# Side-chain swaps in a minibinder against an Acinetobacter Knr4/Smi1-like protein

The target was a Knr4/Smi1-like domain-containing protein from Acinetobacter.

Target sequence: MIIQKLKQHFINQNLRINQPTTLLEILKFEQKYEVKLPQIFKEYFILFNGTGEANFGDEGYSFFSLTEFRPTKDLKGLENFPHANCFVFSEFLLWVTAYAVKLDEYGNELGIYEICNTHNKVCHHFEEFISMIMTNNCDHLP

Starting binder sequence: MTKAQIEYKEIMKTVGDQLVENGVYMRDVKNKPQFKEFSRLQLELYRKFKSGTITKKDLEDFKKFLKSDKFKDLTGVDFSLYLN

Co-folded model of the target and the binder:
């Protein structure tokens, strides 16, 4: 439900959105990175799959596709990021800030972390993050 | 939205599209001083956009930076070809 609302939110802004992915591609991703994705992220990739990097909604955020969704440890320039098991799913205004979800081994969300001059936890769940963006209630984000 | 807010969105769309077309990833250059200047300008300008106080002068100053040799060195893209 929330993922369809997010997708429609960007469609209503006339923003180009990605082609949805498949369960098979998610299983390949989970095997490659030895990770279990939370159900909400599986829904996100299957139903929406993001806007694409550098393709911003009115709130200044772009949302990544499955192929752009990468561990922080795999990304150049993030060597100082201190939190393990984090995957980047969004960026703000051309990487002024970016955001990663920390996962445990069971596919539970442990927090949403900012990637900027600081690396604080900004909220606990992806649903909270996307709700703040859809309601334009982003005062505590960057 | 005001005319300035509409123009801000158009500038950001142009910049994003050209970075993608040229295969430029801004995360790769975050440690450079030109990126730090870009980041500061972006945050300040976005706050004005959000509050509706963004002006034509703000946009001209932003475009001047985007067309500058600093930003060309940072991105490898000559935005004078794409921005008035």
């Amino acid at each position: 439900m929330i993922i369809q609302k997010l997708k429609q939110h960007f469609i209503n802004q006339n923003l180009r959105i990605n082609q949805p992915t498949t369960l098979l591609e998610i299983l390949k991703f989970e095997q490659k990175y030895e990770v279990k994705l939370p159900q909400i992220f599986k829904e996100y990739f299957i139903l929406f799959n993001g806007t694409g990097e550098a393709n911003f909604g009115d709130e200044g955020y772009s949302f990544f596709s499955l192929t752009e969704f990468r561990p922080t440890k795999d990304l150049k320039g993030l060597e100082n990021f201190p939190h393990a098991n984090c995957f980047v799913f969004s960026e703000f205004l051309l990487w002024v800030t970016a955001y990663a979800v920390k996962l445990d081994e069971y596919g539970n969300e442990l927090g949403i972390y900012e990637i900027c001059n600081t690396h604080n936890k900004v909220c606990h769940h992806f649903e909270e993050f996307i709700s703040m963006i859809m309601t334009n209630n982003c005062d505590h984000l960057p | 939205m005001t005319k300035a807010q509409i123009e801000y969105k158009e500038i950001m769309k142009t910049v994003g599209d050209q970075l993608v077309e040229n295969g430029v990833y801004m995360r790769d250059v975050k440690n450079k001083p030109q990126f730090k200047e870009f980041s500061r300008l972006q945050l300040e300008l976005y706050r004005k956009f959000k509050s509706g106080t963004i002006t034509k002068k703000d946009l001209e100053d932003f475009k001047k930076f985007l067309k500058s040799d600093k930003f060309k060195d940072l991105t490898g893209v000559d935005f004078s070809l794409y921005l008035n």

All structures here, and every gain or loss in binding, were computed rather than measured.

## Design 1

K30Q, Q42W and K50F together ranked far worse than the starting binder, which remained the reference. In the binder's loop, K30 had lain against target W95 and hydrogen-bonded to its backbone, whereas glutamine only grazed it. On helix 2, W42 reached target F56, L93 and L94 but gave up the hydrogen bond to the L93 backbone. Position 50 stayed peripheral. The new nonpolar contact may not have repaid the lost hydrogen bonds.

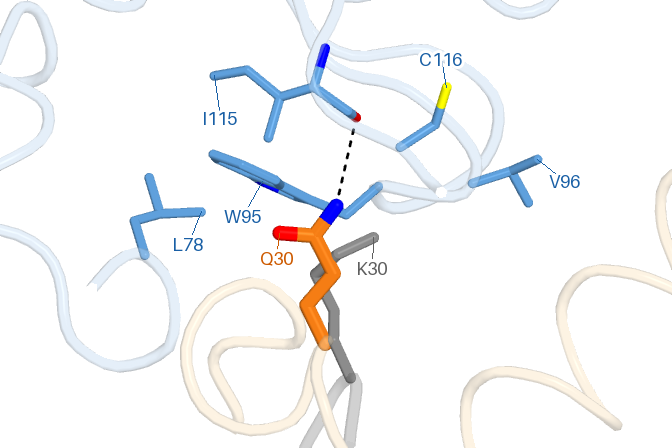
K30Q near target L78, W95 and I115, with the old side chain gray, the new one orange and target residues blue. In every panel, a dashed line is a polar contact in that particular model; the discussion ignores those that don't recur across predictions.

## Design 2

Computed binding went down with G16F and Q42N. F16, on helix 1, gained contact with target A54 and N55. The shorter N42 kept the bond to the target's L93 backbone but no longer reached V96. Binder K30 also lost its hydrogen bond to target W95, so the cost could have arisen in several places.

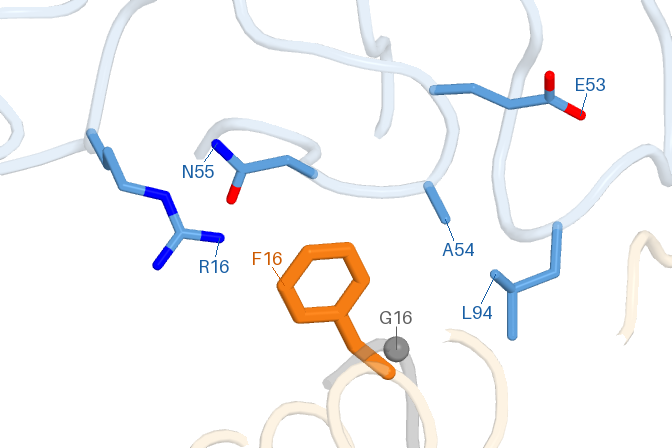
G16F on the binder, beside target E53, A54, N55 and L94.

## Design 3

The combination of Y25F, K30F and Q42K ranked better and became the reference. F30 exchanged a hydrogen bond for contact with both L78 and W95 of the target, hydrophobic partners well suited to a ring. K42 hydrogen-bonded to the backbone of target L93 and L94 while lying against those leucines and V96. Lysine can do both, having an amine at the end of a nonpolar stem. F25, like the tyrosine, only brushed target E53. The gain belonged to the set as a whole.

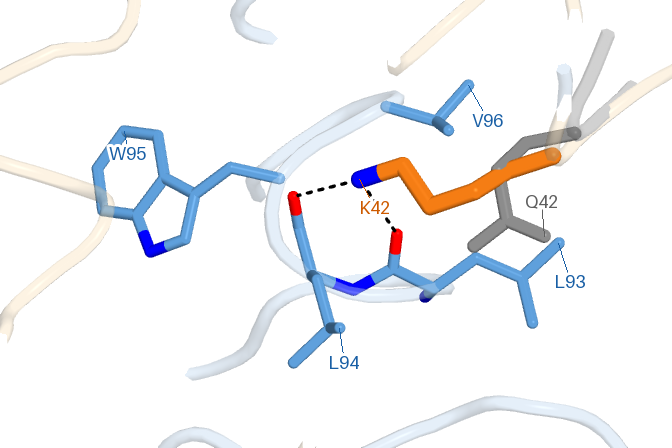
Q42K beside target L93, L94, W95 and V96.

## Design 4

Y8I, K42R and Y46F were predicted to weaken binding sharply. I8 lost a faint contact with target L93. R42 kept the backbone hydrogen bonds but no longer rested on L93. Binder Y46 had bonded to the target's E59 backbone and touched E59, F92 and L93, whereas F46 retained only F92. All three positions thus withdrew from target L93, a possible reason for the drop.

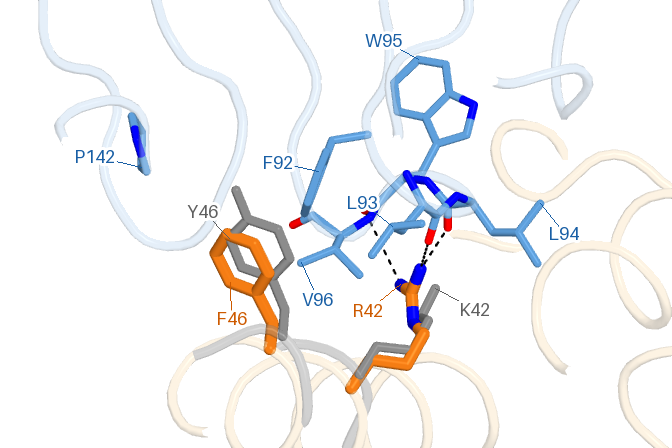
Y46F and K42R near target F92, L93, L94 and V96, with the old binder laid onto the new pose.

## Design 5

With M12F and F49H, the design ranked worse. On helix 1, F12 met target F56 just as methionine had. On helix 2, H49 lost the phenylalanine's light touch on target D58, and binder K42 slipped off the L94 side chain. These modest changes did not single out either swap.

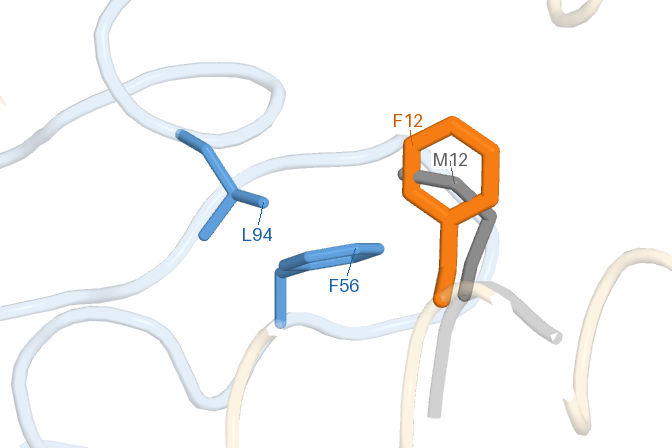
M12F with target F56 and L94.

## Design 6

M26S and S39N raised computed binding, and both were carried into a new reference. M26 had covered target L94 and W95, while serine merely skimmed K76. However, binder F25 and M12 now settled on L94, and V20 reached target E53. N39 made firmer contact with target V96 than serine had. Removing a hydrophobic contact can be affordable when neighbors take over, as they seemed to here.

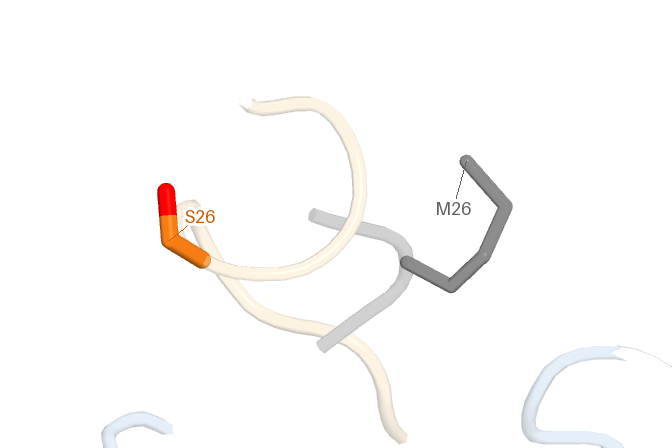
M26S, with the old binder laid onto the new pose and no target residue close enough to be drawn.

## Design 7

Computed binding fell steeply on introducing Y8R, F25A and N31Y. Alanine could not replace the F25 ring on target L94 and W95. The pose shifted, and binder M12 and V15 also came off L94. Positions 8 and 31 had little contact before or after, so uncovering this hydrophobic patch was a plausible cause.

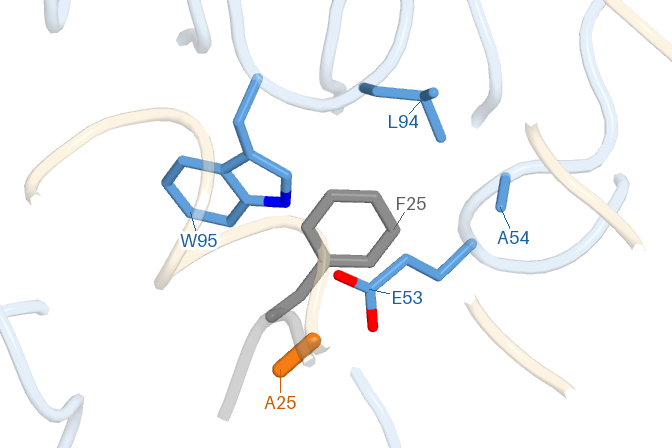
F25A near target E53, A54, L94 and W95.

## Design 8

F30W paired with F38A ranked far worse. F30 had nestled among target L78, W95, A98 and I115, but tryptophan only grazed L78 and I115, suggesting a poor fit for the larger ring. F38 had scarcely touched target L94, although cutting it to alanine might also have loosened the binder's own packing.

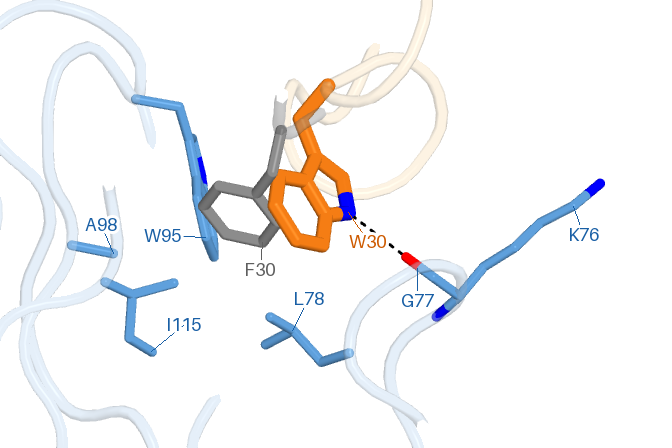
F30W among target L78, W95, A98 and I115.

## Design 9

G16R and F25V left computed binding about level, and the reference was kept. In a shifted pose, R16 lay along target L15, N55 and F56 and bonded to the F56 backbone. V25 moved to target E53 and A54, with its own backbone hydrogen-bonding to W95. These gains may have offset the contacts that binder positions 12, 15 and 25 lost with target L94. The ring at 25 was therefore replaceable in this setting.

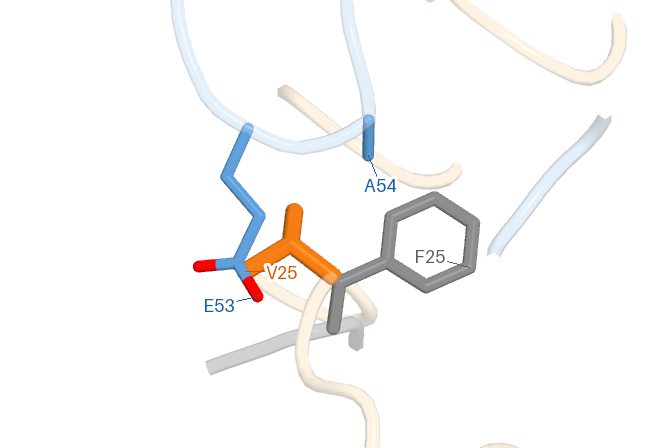
F25V beside target E53 and A54, with the old binder laid onto the new pose.

## Design 10

The swaps K9Y and K42R produced a design that ranked far worse. Its pose could not be predicted with confidence, so the new contacts were unknown. In the reference, K9 on helix 1 formed a salt bridge with target D58, which neutral tyrosine cannot reproduce. K42R had also been part of the large drop in design 4, leaving both swaps suspect.

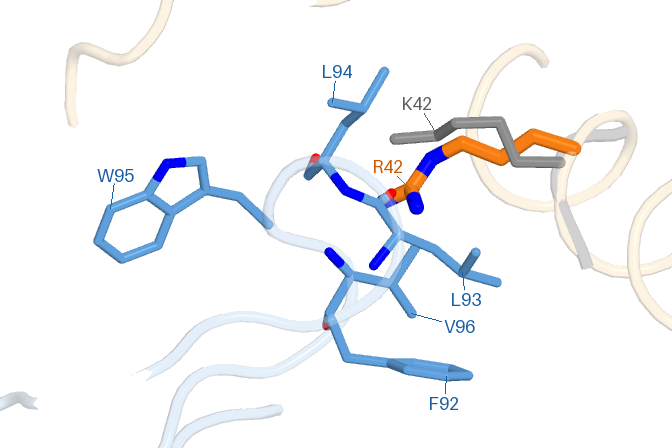
K42R near target F92, L93, L94 and V96, with the variant laid onto the earlier design's pose.

## Design 11

M1R and L43F were predicted to weaken binding. R1 gained a salt bridge with target D58, and position 43 on helix 2 moved from target V96 to F92 and L93. The contacts did not explain the decline, though a salt bridge from a mobile chain end is often worth little.

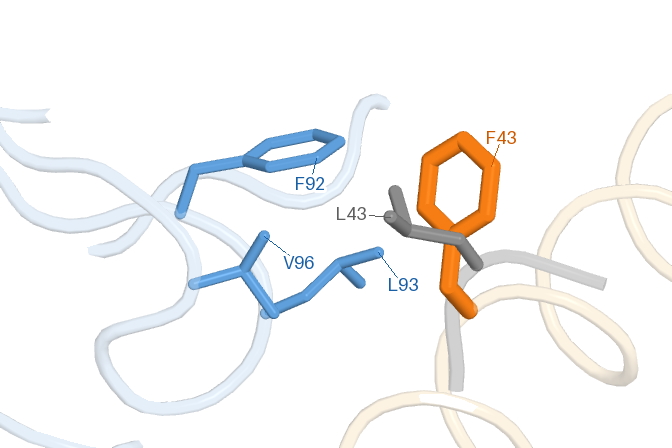
L43F with target F92, L93 and V96.

## Design 12

K42L with Y46F ranked about the same, so neither was adopted. L42 lay against target L94 and V96 without lysine's hydrogen bonds. F46 lost the bond to the target's E59 backbone but kept E59, F92 and L93 as neighbors and added G60. Here, nonpolar contact apparently compensated for the polar bonds at both positions.

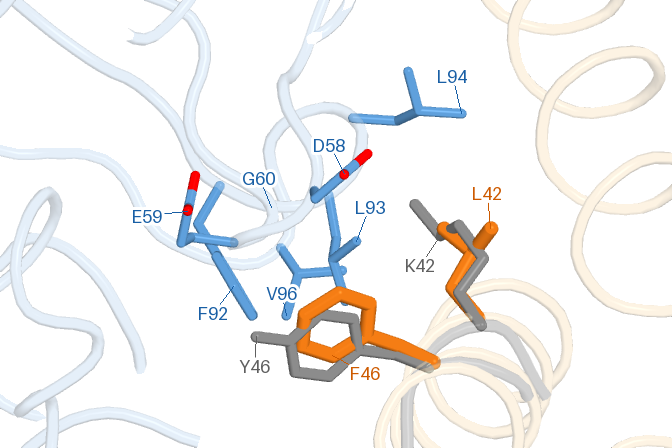
Y46F and K42L against target E59, G60, F92, L93, L94 and V96.

## Design 13

Computed binding dropped heavily with M1K and K9Y. Y9 spread over target F56, G57, D58 and G60 and bonded to the G57 and D58 backbone, while K1 also bonded to the D58 backbone. Yet the salt bridge was gone, the pose shifted, and helix 2 lost contacts with target E59 and L94. Alongside design 10, this suggested that charge at binder position 9 mattered more than the surface it covered.

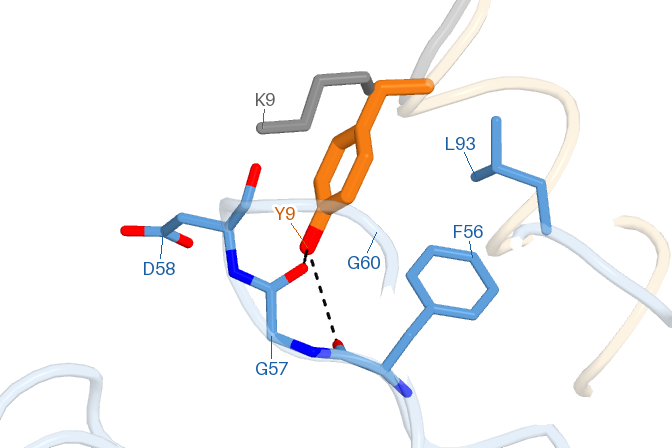
K9Y beside target F56, G57, D58 and G60, with the old binder laid onto the new pose.

## Design 14

The design carrying F38Y and Y46N ranked far worse. N46 touched target F92 and V96 but abandoned E59 and L93, and Y38 had no lasting target contact. The pose moved, with binder F30 leaving target L78 and A98. A small polar amide was probably a poor substitute for the ring at 46, although a hydroxyl at 38 could also have contributed.

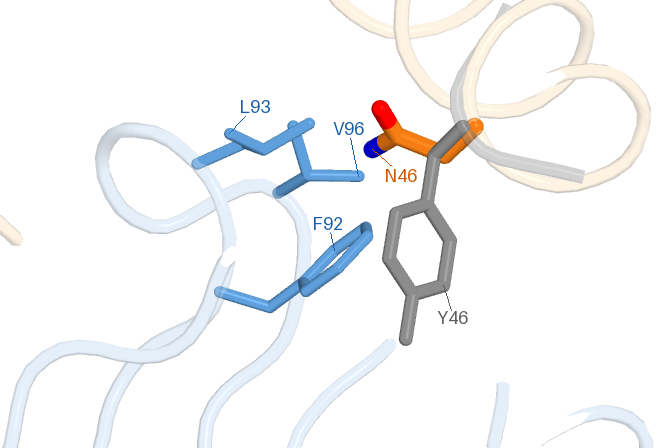
Y46N near target F92, L93 and V96, with the old binder laid onto the new pose.

## Design 15

V20M and F49Y lowered computed binding. M20, on helix 1, kept target E53 and added A54. Y49 only skimmed target D58, where phenylalanine had rested in the reference, and binder F30 lost target A98. The added reach at 20 seemingly did not cover these losses.

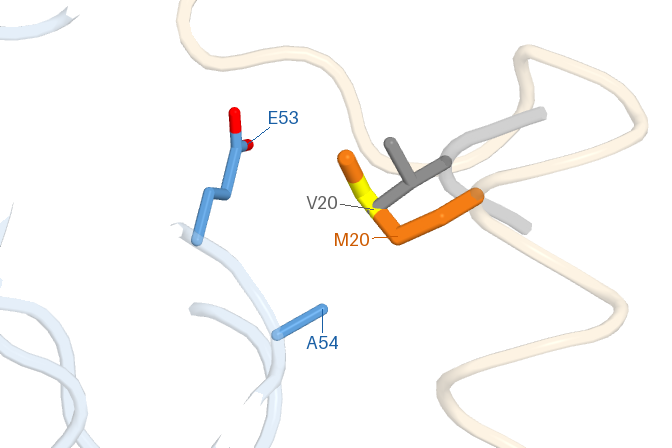
V20M beside target E53 and A54.

## Design 16

After N31Q and F49L, the design ranked worse. Loop position 31 exchanged faint contacts with target C116 and N117 for equally faint ones with W95 and V96. L49 lost target D58 altogether. Histidine, tyrosine and leucine at 49 had now each accompanied a decline, hinting at a preference for phenylalanine, though none was tested alone.

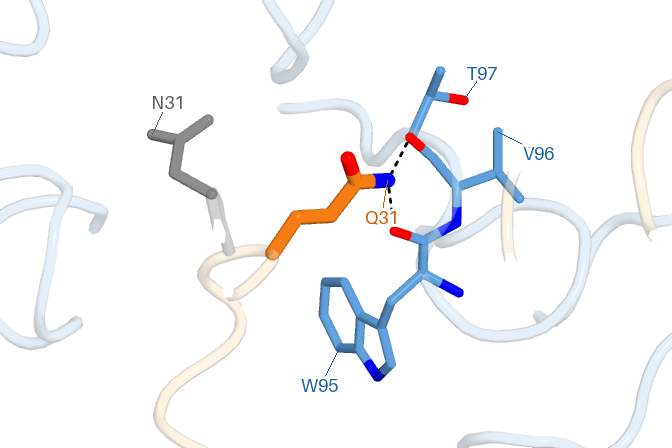
N31Q near target W95, V96 and T97, with the old binder laid onto the new pose.

## Design 17

V29I and Y46F were predicted to strengthen binding, and this design became the reference. I29 lost valine's contact with target W95, but binder F35 regained that tryptophan, K42 returned to target V96 and F25 reached E53. F46 stayed against target E59, F92 and L93 without the hydrogen bond. As in design 12, the hydroxyl looked dispensable, which cast more suspicion on the other swaps in design 4. The improvement may have come from repacking among neighbors.

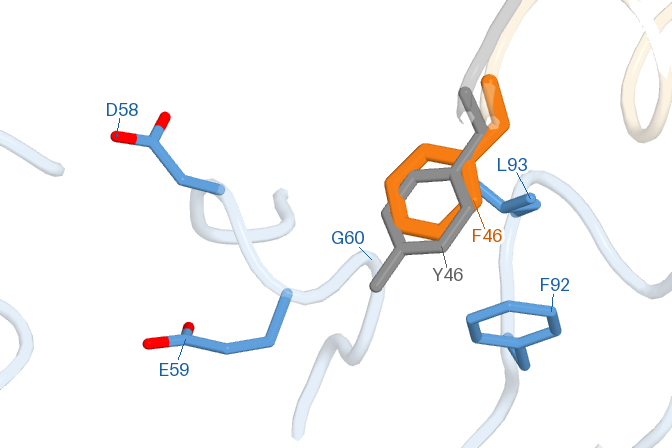
Y46F with target E59, G60, F92 and L93.

## Design 18

M12W, L19M and K42V together ranked far worse. On helix 1, W12 added target L93 and M19 closed on L94. V42 touched target L93 and V96 but could not make lysine's hydrogen bonds, and binder F25 was displaced from target L94 and W95. Since design 12 had tolerated losing those bonds, crowding around L94 or valine's short reach may have mattered too.

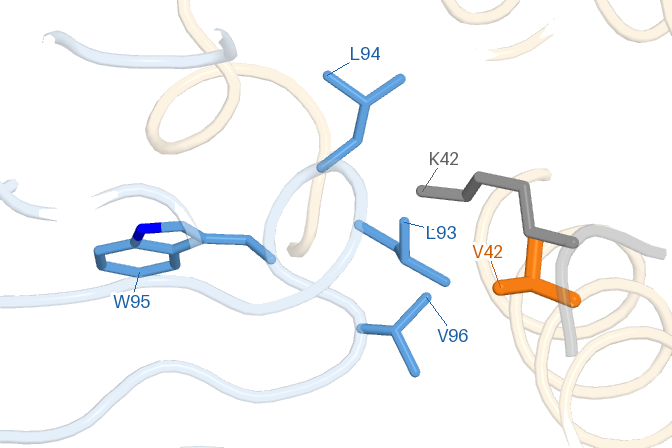
K42V beside target L93, L94, W95 and V96.

## What this target wants

Design 17 was the best overall and ranked far better than the start, with a confidently predicted interface. It carried Y25F, M26S, V29I, K30F, S39N, Q42K and Y46F.

Final binder sequence: MTKAQIEYKEIMKTVGDQLVENGVFSRDIFNKPQFKEFNRLKLELFRKFKSGTITKKDLEDFKKFLKSDKFKDLTGVDFSLYLN

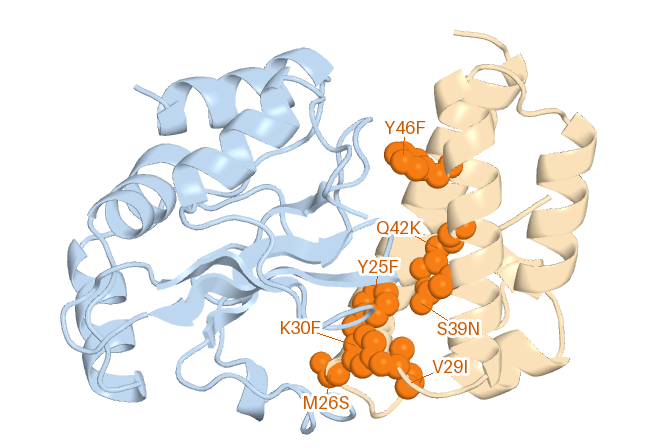
The final complex, with the target pale blue, the binder pale orange and side chains that differ from the start as orange spheres.

The predictions favored a well-fitted, mostly hydrophobic cover over the target's stretch from F92 to V96. Binder M12, V15 and F25 covered target L94, while F25, F30 and F35 surrounded W95, with F30 also reaching L78. Binder N39 and L43 met target V96. Position 46 appeared to need a ring against target E59, F92 and L93, with the hydroxyl optional.

Among polar residues, the predictions favored binder K9 for its salt bridge to target D58, and K42 for combining backbone hydrogen bonds with nonpolar contact, although leucine at 42 was tolerated alongside Y46F. At the edges, binder F49 rested on target D58, V20 met E53, and N31 bonded to the G77 backbone.

The swaps that the predictions argued against were tyrosine at binder position 9, aromatics at 12, alanine at 25, tryptophan at 30, arginine, tryptophan or valine at 42, asparagine at 46, and the replacements tried for F38 and F49. Each came with other swaps, so these are tendencies. Extra contacts often failed to improve computed binding when existing ones were lost in exchange.